# A nanobody against an RNA 2',3'-cyclic phosphodiesterase

The target was RNA 2',3'-cyclic phosphodiesterase from Psychromonas, possibly a single domain of it: MTKRLFLGIALDKQQTQQLSKLQANFDSAVRLVPAANLHMTLLFLGLIDDKTQQQLEEQISLMDKPKFNLSLDKLDHWAKPKILCLTGQIDDPALLKLAKNCSALSTQFKLYKDENPFTPHITLARKAKYLPENMSTSVDIQPLLLTPKTLHLFHSQSTIEGVKYQILRSWNLE

The starting nanobody, numbered sequentially like the target: QVQLQESGGGLVQPGGSLRLSCAASGTISDDNELGWYRQAPGKERELVASIYLDIYTYYAESVEGRFTISRDNVKNTLYLQMNSLKPEDTAMYYCRDFDTESWGQGTQVTVSS

Co-folded model of the target and the binder:
Amino acid sequence: MTKRLFLGIALDKQQTQQLSKLQANFDSAVRLVPAANLHMTLLFLGLIDDKTQQQLEEQISLMDKPKFNLSLDKLDHWAKPKILCLTGQIDDPALLKLAKNCSALSTQFKLYKDENPFTPHITLARKAKYLPENMSTSVDIQPLLLTPKTLHLFHSQSTIEGVKYQILRSWNLE
Amino acid sequence: QVQLQESGGGLVQPGGSLRLSCAASGTISDDNELGWYRQAPGKERELVASIYLDIYTYYAESVEGRFTISRDNVKNTLYLQMNSLKPEDTAMYYCRDFDTESWGQGTQVTVSS
């Protein structure tokens, strides 16, 4: 049996509330990401069997997982996945190191390939054809500050009510 | 509820190209993972390619560099562009929606001189 897995950063209550306020400004035509599903992905692993999951967890435990600071301050639209997201520039070399270590896992295990360079973001809405022009020109974006303490292995589960994320394992960032 | 229907199979010579299509009869969420499997006679069904969120792709080693998976969310259609076809690619090709666990009926691809 395989599971759809990814490595990611969870949000706390204050961060989630801040993003929910931003989401309230979006047009009803988009599909909002539920508050419980807001997160930042570091590495998409794809469909993984139990044996490979165990091997991945061992390698994740061994790799350097540095703490980082990140400010997400730009509302953006990505046309190919059709999402509205909050992005930011990577200023902390620790995040670059973490992303490089994640990329090494992808190569080692021949995982799913992302055709784009790692770009930190939190998806806010799907089915987005355009960035709402009124919103981008007239709304100041309060930066979302991320200083996470933990890295999570998430299981992405399809349900009748939509996708749910379950944390399978966590590691401290140091 | 959602029905998947493949098309585009046929007979082609080695080195040729085909494009398979998979149309859905209903709405498929943009964030469903979709893929192509194939089954040659006497063999087990194998994953050929998959795509998630239009940006994460997987290819079996035997087809990497020759096949391209893509999705058109306006047409609600999944594609497999198959180039440089080899006799070993001969199989029944199936579309799959991993999130609903749905299968199509299949389309035959035959590569022979």
């Amino acid at each position: 049996m395989t599971k759809r897995l990814f490595l990611g950063i969870a949000l706390d209550k204050q961060q989630t509330q801040q993003l929910s306020k931003l989401q309230a400004n979006f047009d009803s035509a988009v599909r909002l990401v539920p508050a419980a599903n807001l997160h930042m992905t570091l590495l998409f692993l794809g469909l993984i069997d139990d044996k490979t999951q165990q091997q991945l967890e061992e390698q994740i435990s061994l790799m350097d997982k540095p703490k980082f600071n990140l400010s997400l301050d730009k509302l953006d639209h990505w046309a190919k996945p059709k999402i509205l997201c909050l992005t930011g520039q990577i200023d902390d070399p620790a995040l670059l190191k973490l992303a490089k270590n994640c990329s090494a896992l992808s190569t080692q295990f021949k995982l799913y390939k992302d055709e784009n360079p790692f770009t930190p973001h939190i998806t806010l809405a799907r089915k987005a054809k355009y960035l709402p022009e009124n919103m981008s020109t007239s709304v100041d974006i309060q930066p979302l500050l991320l200083t996470p303490k933990t890295l999570h292995l998430f299981h992405s589960q399809s349900t009748i009510e939509g996708v749910k994320y379950q944390i399978l394992r966590s590691w401290n960032l140091e | 509820q959602v029905q998947l229907q493949e098309s585009g199979g046929g007979l082609v010579q080695p080195g040729g190209s085909l494009r398979l299509s998979c149309a859905a009869s209903g709405t498929i969420s943009d964030d469903n993972e979709l893929g192509w499997y194939r089954q040659a006679p006497g063999k087990e069904r194998e994953l050929v390619a998959s795509i998630y969120l239009d940006i994460y792709t997987y290819y079996a080693e035997s087809v990497e560099g020759r096949f391209t998976i893509s999705r058109d969310n306006v047409k609600n259609t999944l594609y497999l562009q198959m180039n440089s076809l080899k006799p070993e690619d001969t199989a029944m090709y199936y579309c799959r929606d991993f999130d609903t666990e749905s299968w199509g009926q299949g389309t035959q691809v035959t590569v022979s001189s």

Every structure and outcome here came from computational prediction, and none was measured in a laboratory.

## The binder loops facing target R4

The first candidate carried the CDR3 swap D99V, and its predicted binding was weaker than that of the starting nanobody, which served as the reference. Binder D99 had formed a salt bridge with target R4 and a hydrogen bond with target S158. Valine still rested against S158 but could make neither polar interaction. Binder L53 picked up a contact with target R126, apparently too little to make up for leaving R4 without this charged partner.

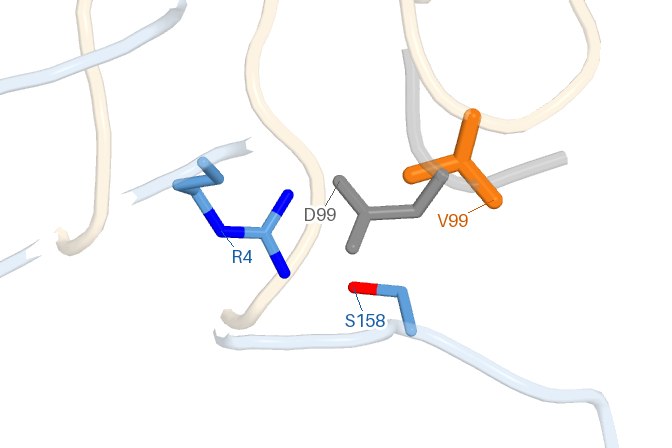
D99V beside target R4 and S158, with the old side chain in gray, the new one in orange and target residues in blue. Throughout, dashed lines are the polar contacts of just the one model drawn; the text goes by what most predictions agree on, which may be fewer bonds.

Y52E, in CDR2, was predicted to impair binding severely. Binder Y52 had lain against target R4 and F44, whereas the variant could not be placed reliably on the target. A glutamate near an arginine can look attractive, but this position probably needed the broad ring to cover those side chains.

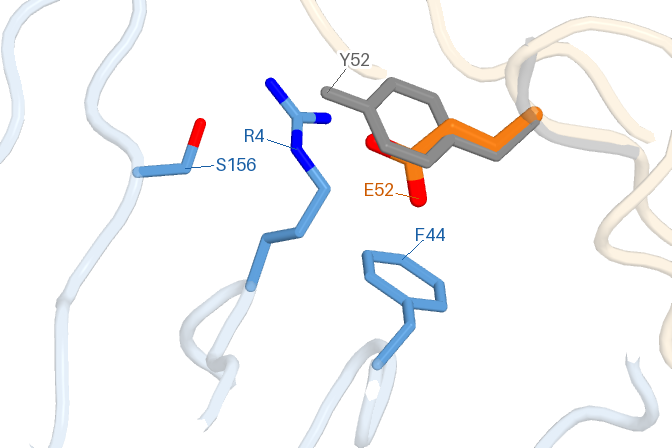
Y52E laid onto the earlier design's pose, with target R4, F44 and S156.

## CDR2 along the target's K80 and K113 loops

With I55F and T57N together, computed binding went down. Binder I55 had touched target K80 and P81, while phenylalanine reached only P81. Binder T57 had made a backbone-to-backbone hydrogen bond with target K113, and asparagine merely grazed target Y112, K113 and E115. Either swap could have been responsible.

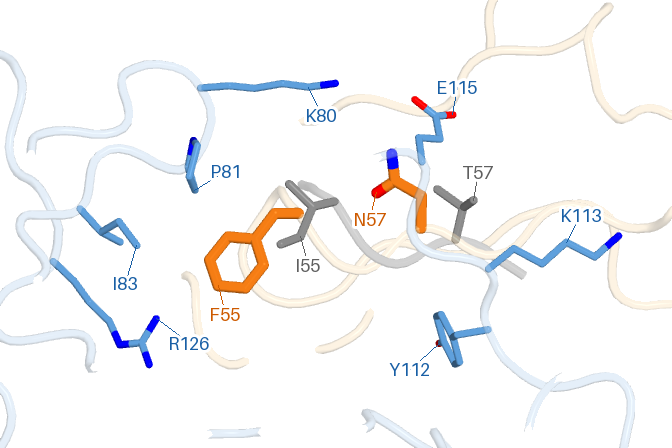
I55F and T57N, with target residues including K80, P81, Y112, K113 and E115.

T57Y alone outperformed the reference in silico and replaced it. Tyrosine preserved the backbone bond to target K113, added a hydrogen bond to target K80 and leaned on target E115. Binder I55 gave up its K80 contact but gained a backbone bond to E115, and framework E61 formed a salt bridge with target K110. A long ring with a polar tip seemed well suited to linking these two target loops.

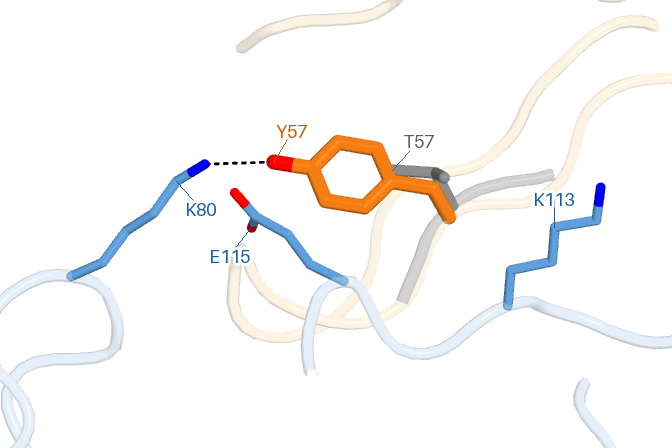
T57Y with target K80, K113 and E115.

The next candidate combined D54E with Y57I and was far inferior by the score. Binder D54 had only brushed target K80 and E115, and the longer glutamate settled against K80. Isoleucine at 57 held the backbone bond to target K113 but lost the tyrosine's K80 and E115 contacts. Binder I55 also lost its bond to E115, although binder Y56 reached target Y112. Undoing the tyrosine's interactions was a plausible cause, but D54E may have contributed.

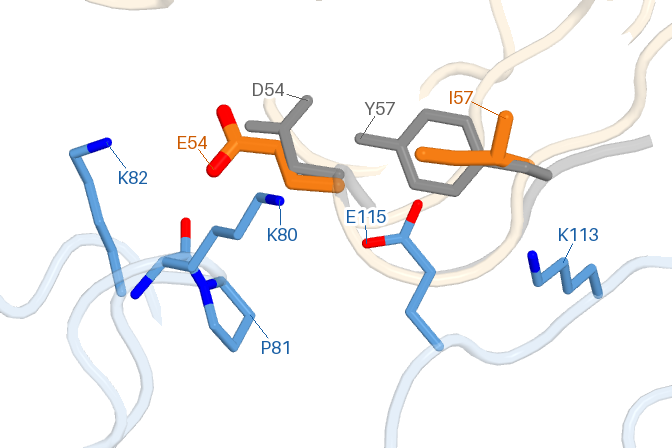
Y57I and D54E, with target K80, P81, K82, K113 and E115.

Predicted binding became much weaker with Y56T. Binder Y56 had rested on target F44 and D114. Threonine touched F44 and target Y112 and hydrogen-bonded to D114, while binder I55 regained target K80 and binder Y57 bonded to target E115. The one loss elsewhere was binder Y52's contact with target R4. These contacts hardly explained so large a drop, though a small side chain may have covered F44 less well than a ring.

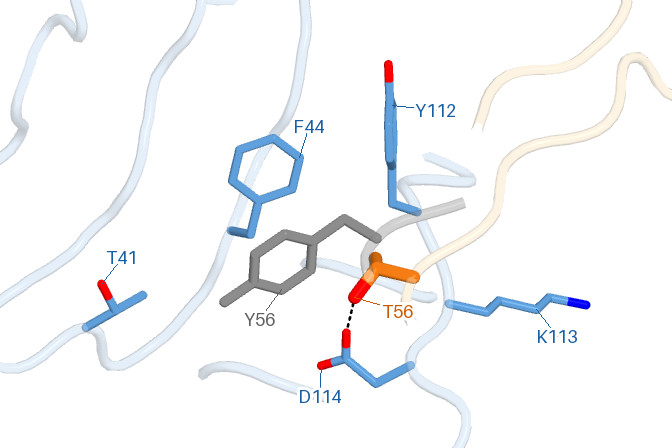
Y56T with target T41, F44, Y112, K113 and D114.

Y58V underperformed the reference in silico. Valine still met target Y112, as the tyrosine had, but the backbone bond between binder I55 and target E115 disappeared. The short, branched side chain probably offered Y112 less surface and supported the neighboring stretch of CDR2 less well.

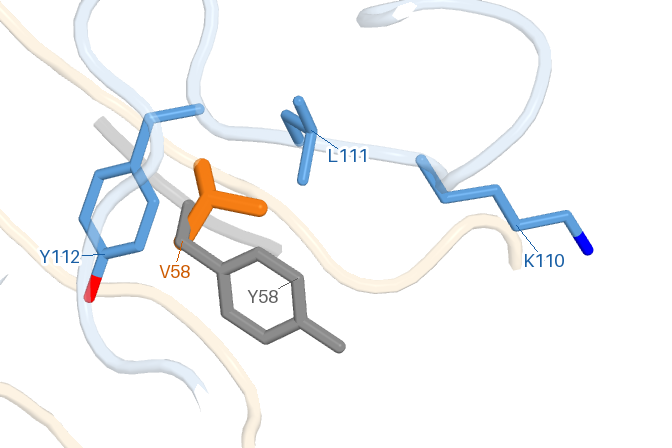
Y58V with target K110, L111 and Y112.

## CDR1, the target's arginines and the CDR2 face

Pairing D31R in CDR1 with D99G in CDR3 sent computed binding sharply down. Binder D31 had formed a salt bridge with target R31 and touched target R126, while binder D99 had engaged target R4 and S158. The variant had no dependable docked arrangement. Removing two acids and adding a positive charge probably clashed with this arginine-rich surface, though the swaps' shares could not be separated.

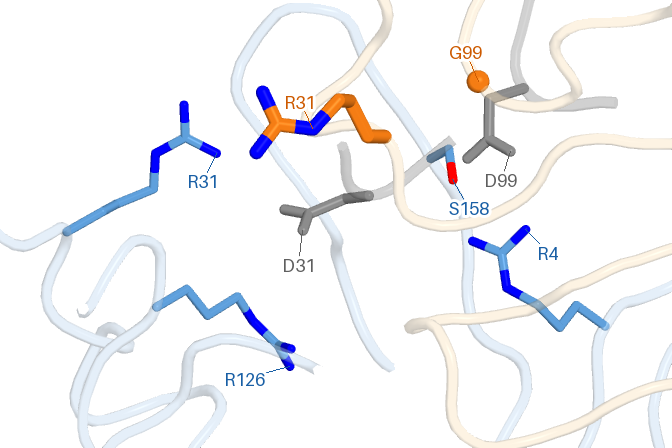
D31R and D99G, with target R4, R31, R126 and S158.

A candidate bearing Y52L and D54E was predicted to impair binding greatly. Leucine kept the tyrosine's contact with target F44 but no longer reached target R4, and glutamate at 54 again lay against target K80. The result fitted a need for a ring at 52. However, D54E had now appeared in two much weaker candidates and was never tested alone, so it remained a suspect too.

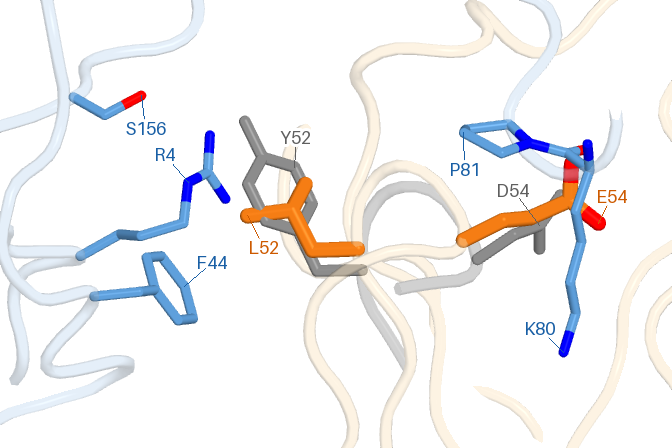
Y52L and D54E, with target R4, F44, K80, P81 and S156.

S29R in CDR1 and I55M in CDR2 together made predicted binding much stronger, and this candidate became the reference. Binder S29 had made no consistent contact, and the new arginine sat near target R31, normally an unfavorable meeting of like charges. Next door, however, binder D30 gained a salt bridge with that same target arginine. Methionine stayed on target P81, though the isoleucine's backbone bond to target E115 was not seen in this model. The new salt bridge may have helped, but the contacts did not account well for the size of the gain, and neither swap could be credited alone.

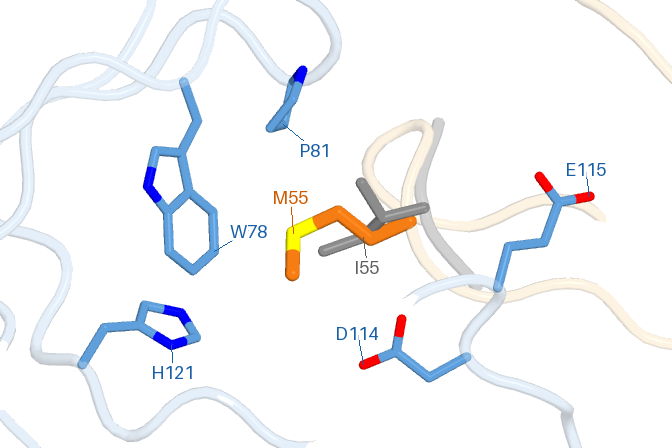
I55M with target W78, P81, D114, E115 and H121.

Y58D was far inferior to the new reference by the score. The tyrosine had lain against target Y112, and with aspartate the prediction could not settle on a trustworthy complex. A short, charged group was presumably a poor partner for an aromatic ring, which would extend the pattern seen with valine.

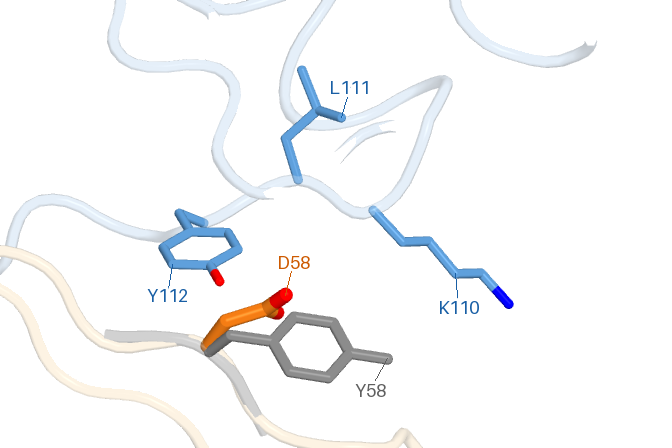
Y58D laid onto the earlier design's pose, with target K110, L111 and Y112.

Computed binding fell when CDR1 received both D31W and E33F. Tryptophan gave up the salt bridge to target R31 and found no stable partner. Binder E33 had formed a salt bridge with target R4, hydrogen-bonded to target Y112 and touched target L47. Phenylalanine contacted all of these, plus target F44, but without the polar bonds.

Elsewhere, binder R29 left target R31 and bonded to target S158, binder S50 leaned on Y112, and binder M55 reached target W78. Binder Y52 lost its R4 contact and binder D99 its S158 hydrogen bond. The added nonpolar contact apparently did not repay the lost polar interactions, whichever swap mattered more.

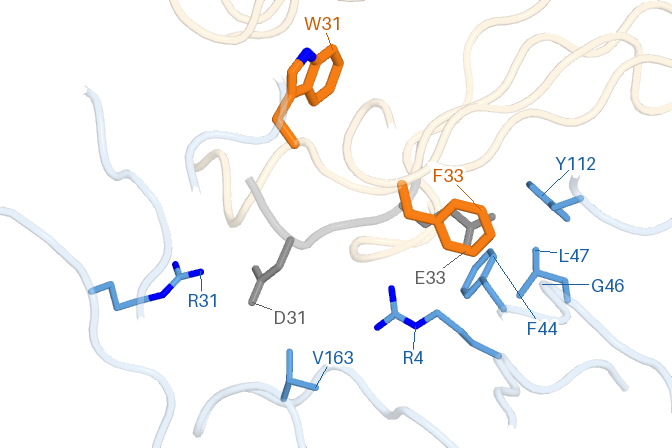
E33F and D31W, with target residues including R4, R31, F44, L47 and Y112.

D54T, in CDR2, weakened predicted binding. Aspartate and threonine both lay against target K80, so the contacts offered no clear explanation. A negative charge near the lysine may have helped, but the earlier glutamate candidates gave no evidence that any acid would do.

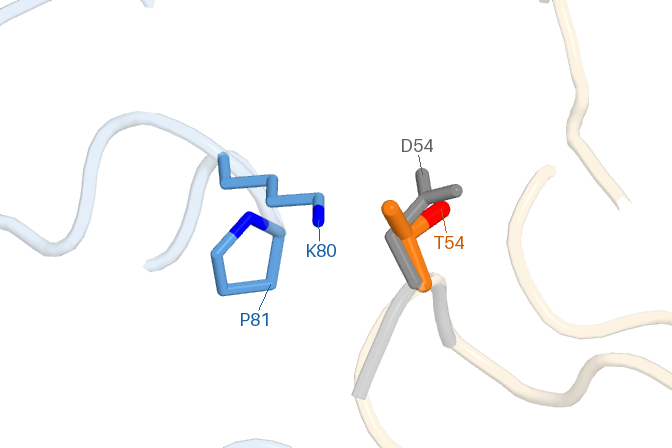
D54T with target K80 and P81.

## Around target L47 and Y112

E33Q left computed binding essentially unchanged, and the reference was retained. Glutamine replaced the salt bridge to target R4 with a hydrogen bond, while keeping the bond to target Y112 and the contacts with Y112 and target L47. Binder S50 also came to rest against Y112. This suggested that shape and hydrogen bonding mattered more than charge at 33, consistent with the weaker candidate that had carried phenylalanine there.

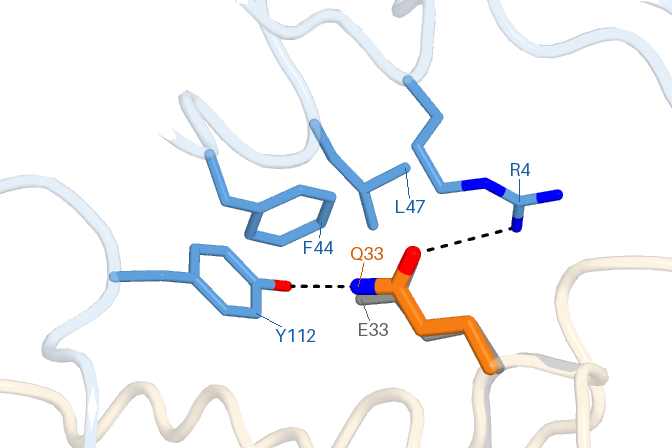
E33Q with target R4, F44, L47 and Y112.

The CDR3 swap F98Y was predicted to improve binding and was carried forward as the reference. Phenylalanine had touched target L47. Tyrosine kept that contact, also lay against target R4 and hydrogen-bonded to the backbone of target T2, while binder S50 added contact with target Y112. The extra hydroxyl appeared to find a polar partner without sacrificing the ring's fit.

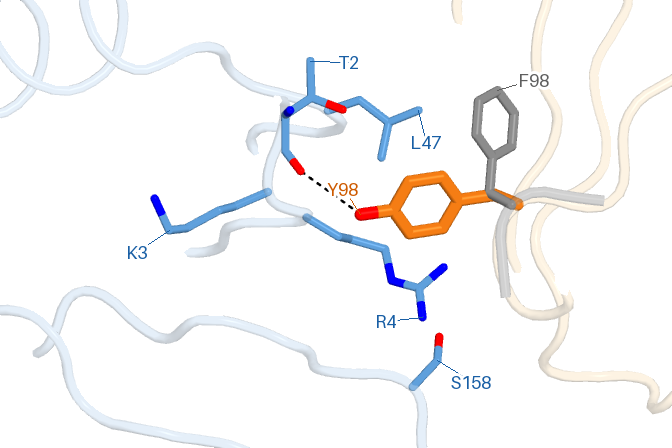
F98Y with target T2, K3, R4, L47 and S158.

Y58W performed about as well as the reference in silico and was not adopted. Tryptophan maintained the contact with target Y112, extended to target L111 and hydrogen-bonded to the backbone of target K110. Binder Y56 also reached Y112. The site evidently tolerated a larger ring, but additional contacts did not automatically bring a predicted gain.

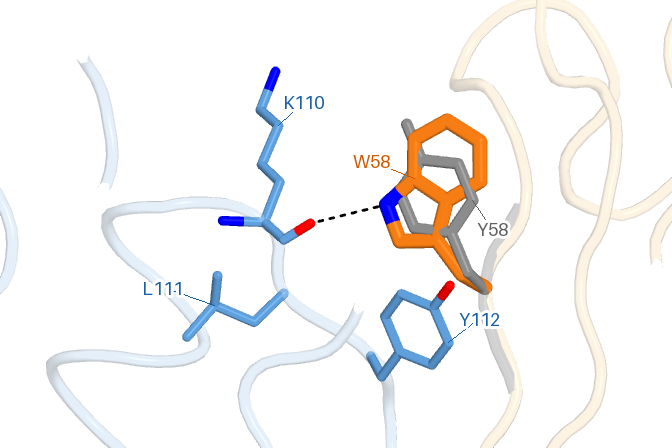
Y58W with target K110, L111 and Y112.

With S50Y in CDR2, computed binding dropped steeply. The serine had sat against target Y112 and hydrogen-bonded to it, whereas the tyrosine variant yielded no credible placement. There was probably too little room for a ring, so the bulk tolerated at 58 did not transfer to this other neighbor of Y112.

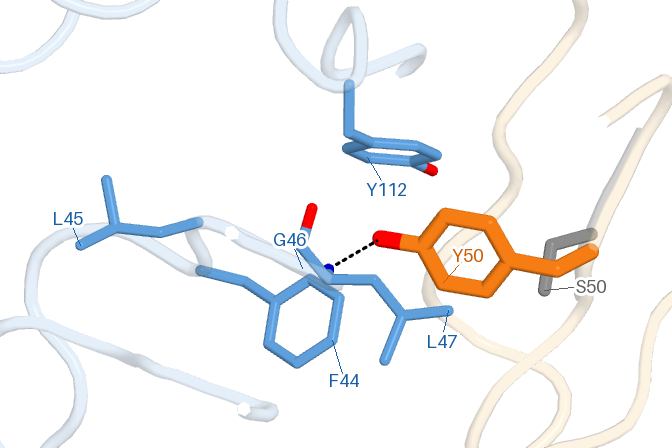
S50Y with target F44, L45, G46, L47 and Y112.

The combination of Y58F and D99G was inferior by the score. Phenylalanine preserved the contact with target Y112. Glycine lost the salt bridge to target R4 and the hydrogen bond to target S158, which it now only skimmed, and binder Y98 lost its hold on target T2 and R4. Together with D99V, this pointed toward position 99 as the likelier cause, although Y58F was not tested separately.

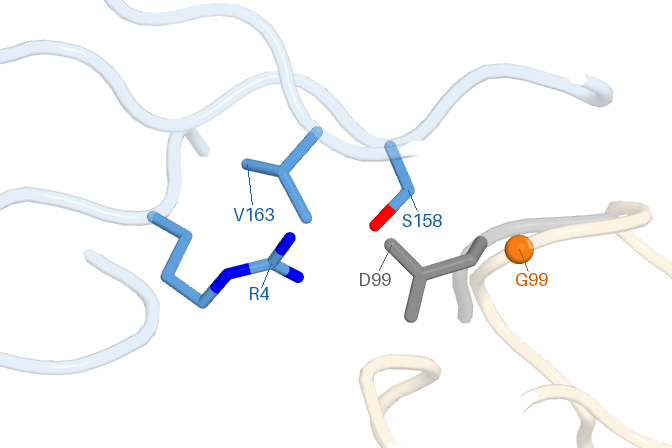
D99G with target R4, S158 and V163.

## What the predictions favored

The best design overall carried S29R, I55M, T57Y and F98Y: QVQLQESGGGLVQPGGSLRLSCAASGTIRDDNELGWYRQAPGKERELVASIYLDMYYYYAESVEGRFTISRDNVKNTLYLQMNSLKPEDTAMYYCRDYDTESWGQGTQVTVSS

Its predicted binding was much stronger than that of the starting nanobody. Its interface was modelled with confidence and included the backbone bond from binder M55 to target E115.

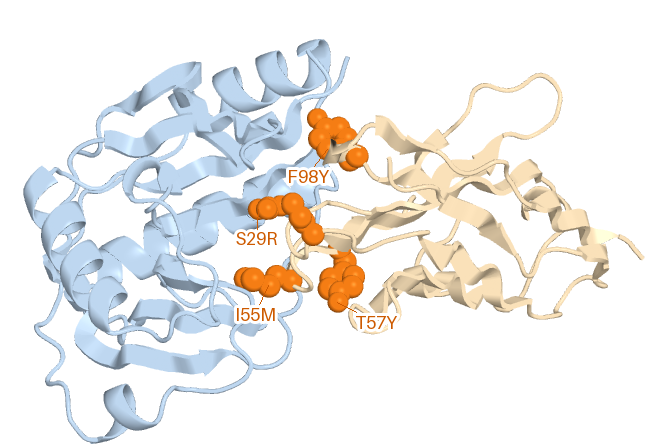
The final complex, with the target in pale blue, the binder in pale orange and side chains that differ from the start as orange spheres.

Around target R4, the predictions favored both polar partners and aromatic cover. That meant aspartate at binder 99, glutamate or glutamine at 33, and tyrosines at 52 and 98, the latter also reaching the backbone of target T2. Near target R31, the best design kept aspartates at binder 30 and 31. Its R29 and M55 were supported only as a pair.

Along CDR2, the predictions favored tyrosine at 56 against target F44, tyrosine at 57 between target K80 and the K113 loop, and the original aspartate at 54. Target Y112 was best served by a small hydrogen-bonding residue at binder 50 and a large ring, tyrosine or tryptophan, at 58.

The changes to avoid were shrinking the CDR2 rings, putting an acid at 52 or 58, crowding position 50 and removing the aspartate at 99. Replacing D31 or lengthening D54 also looked risky, although those swaps were only seen alongside others.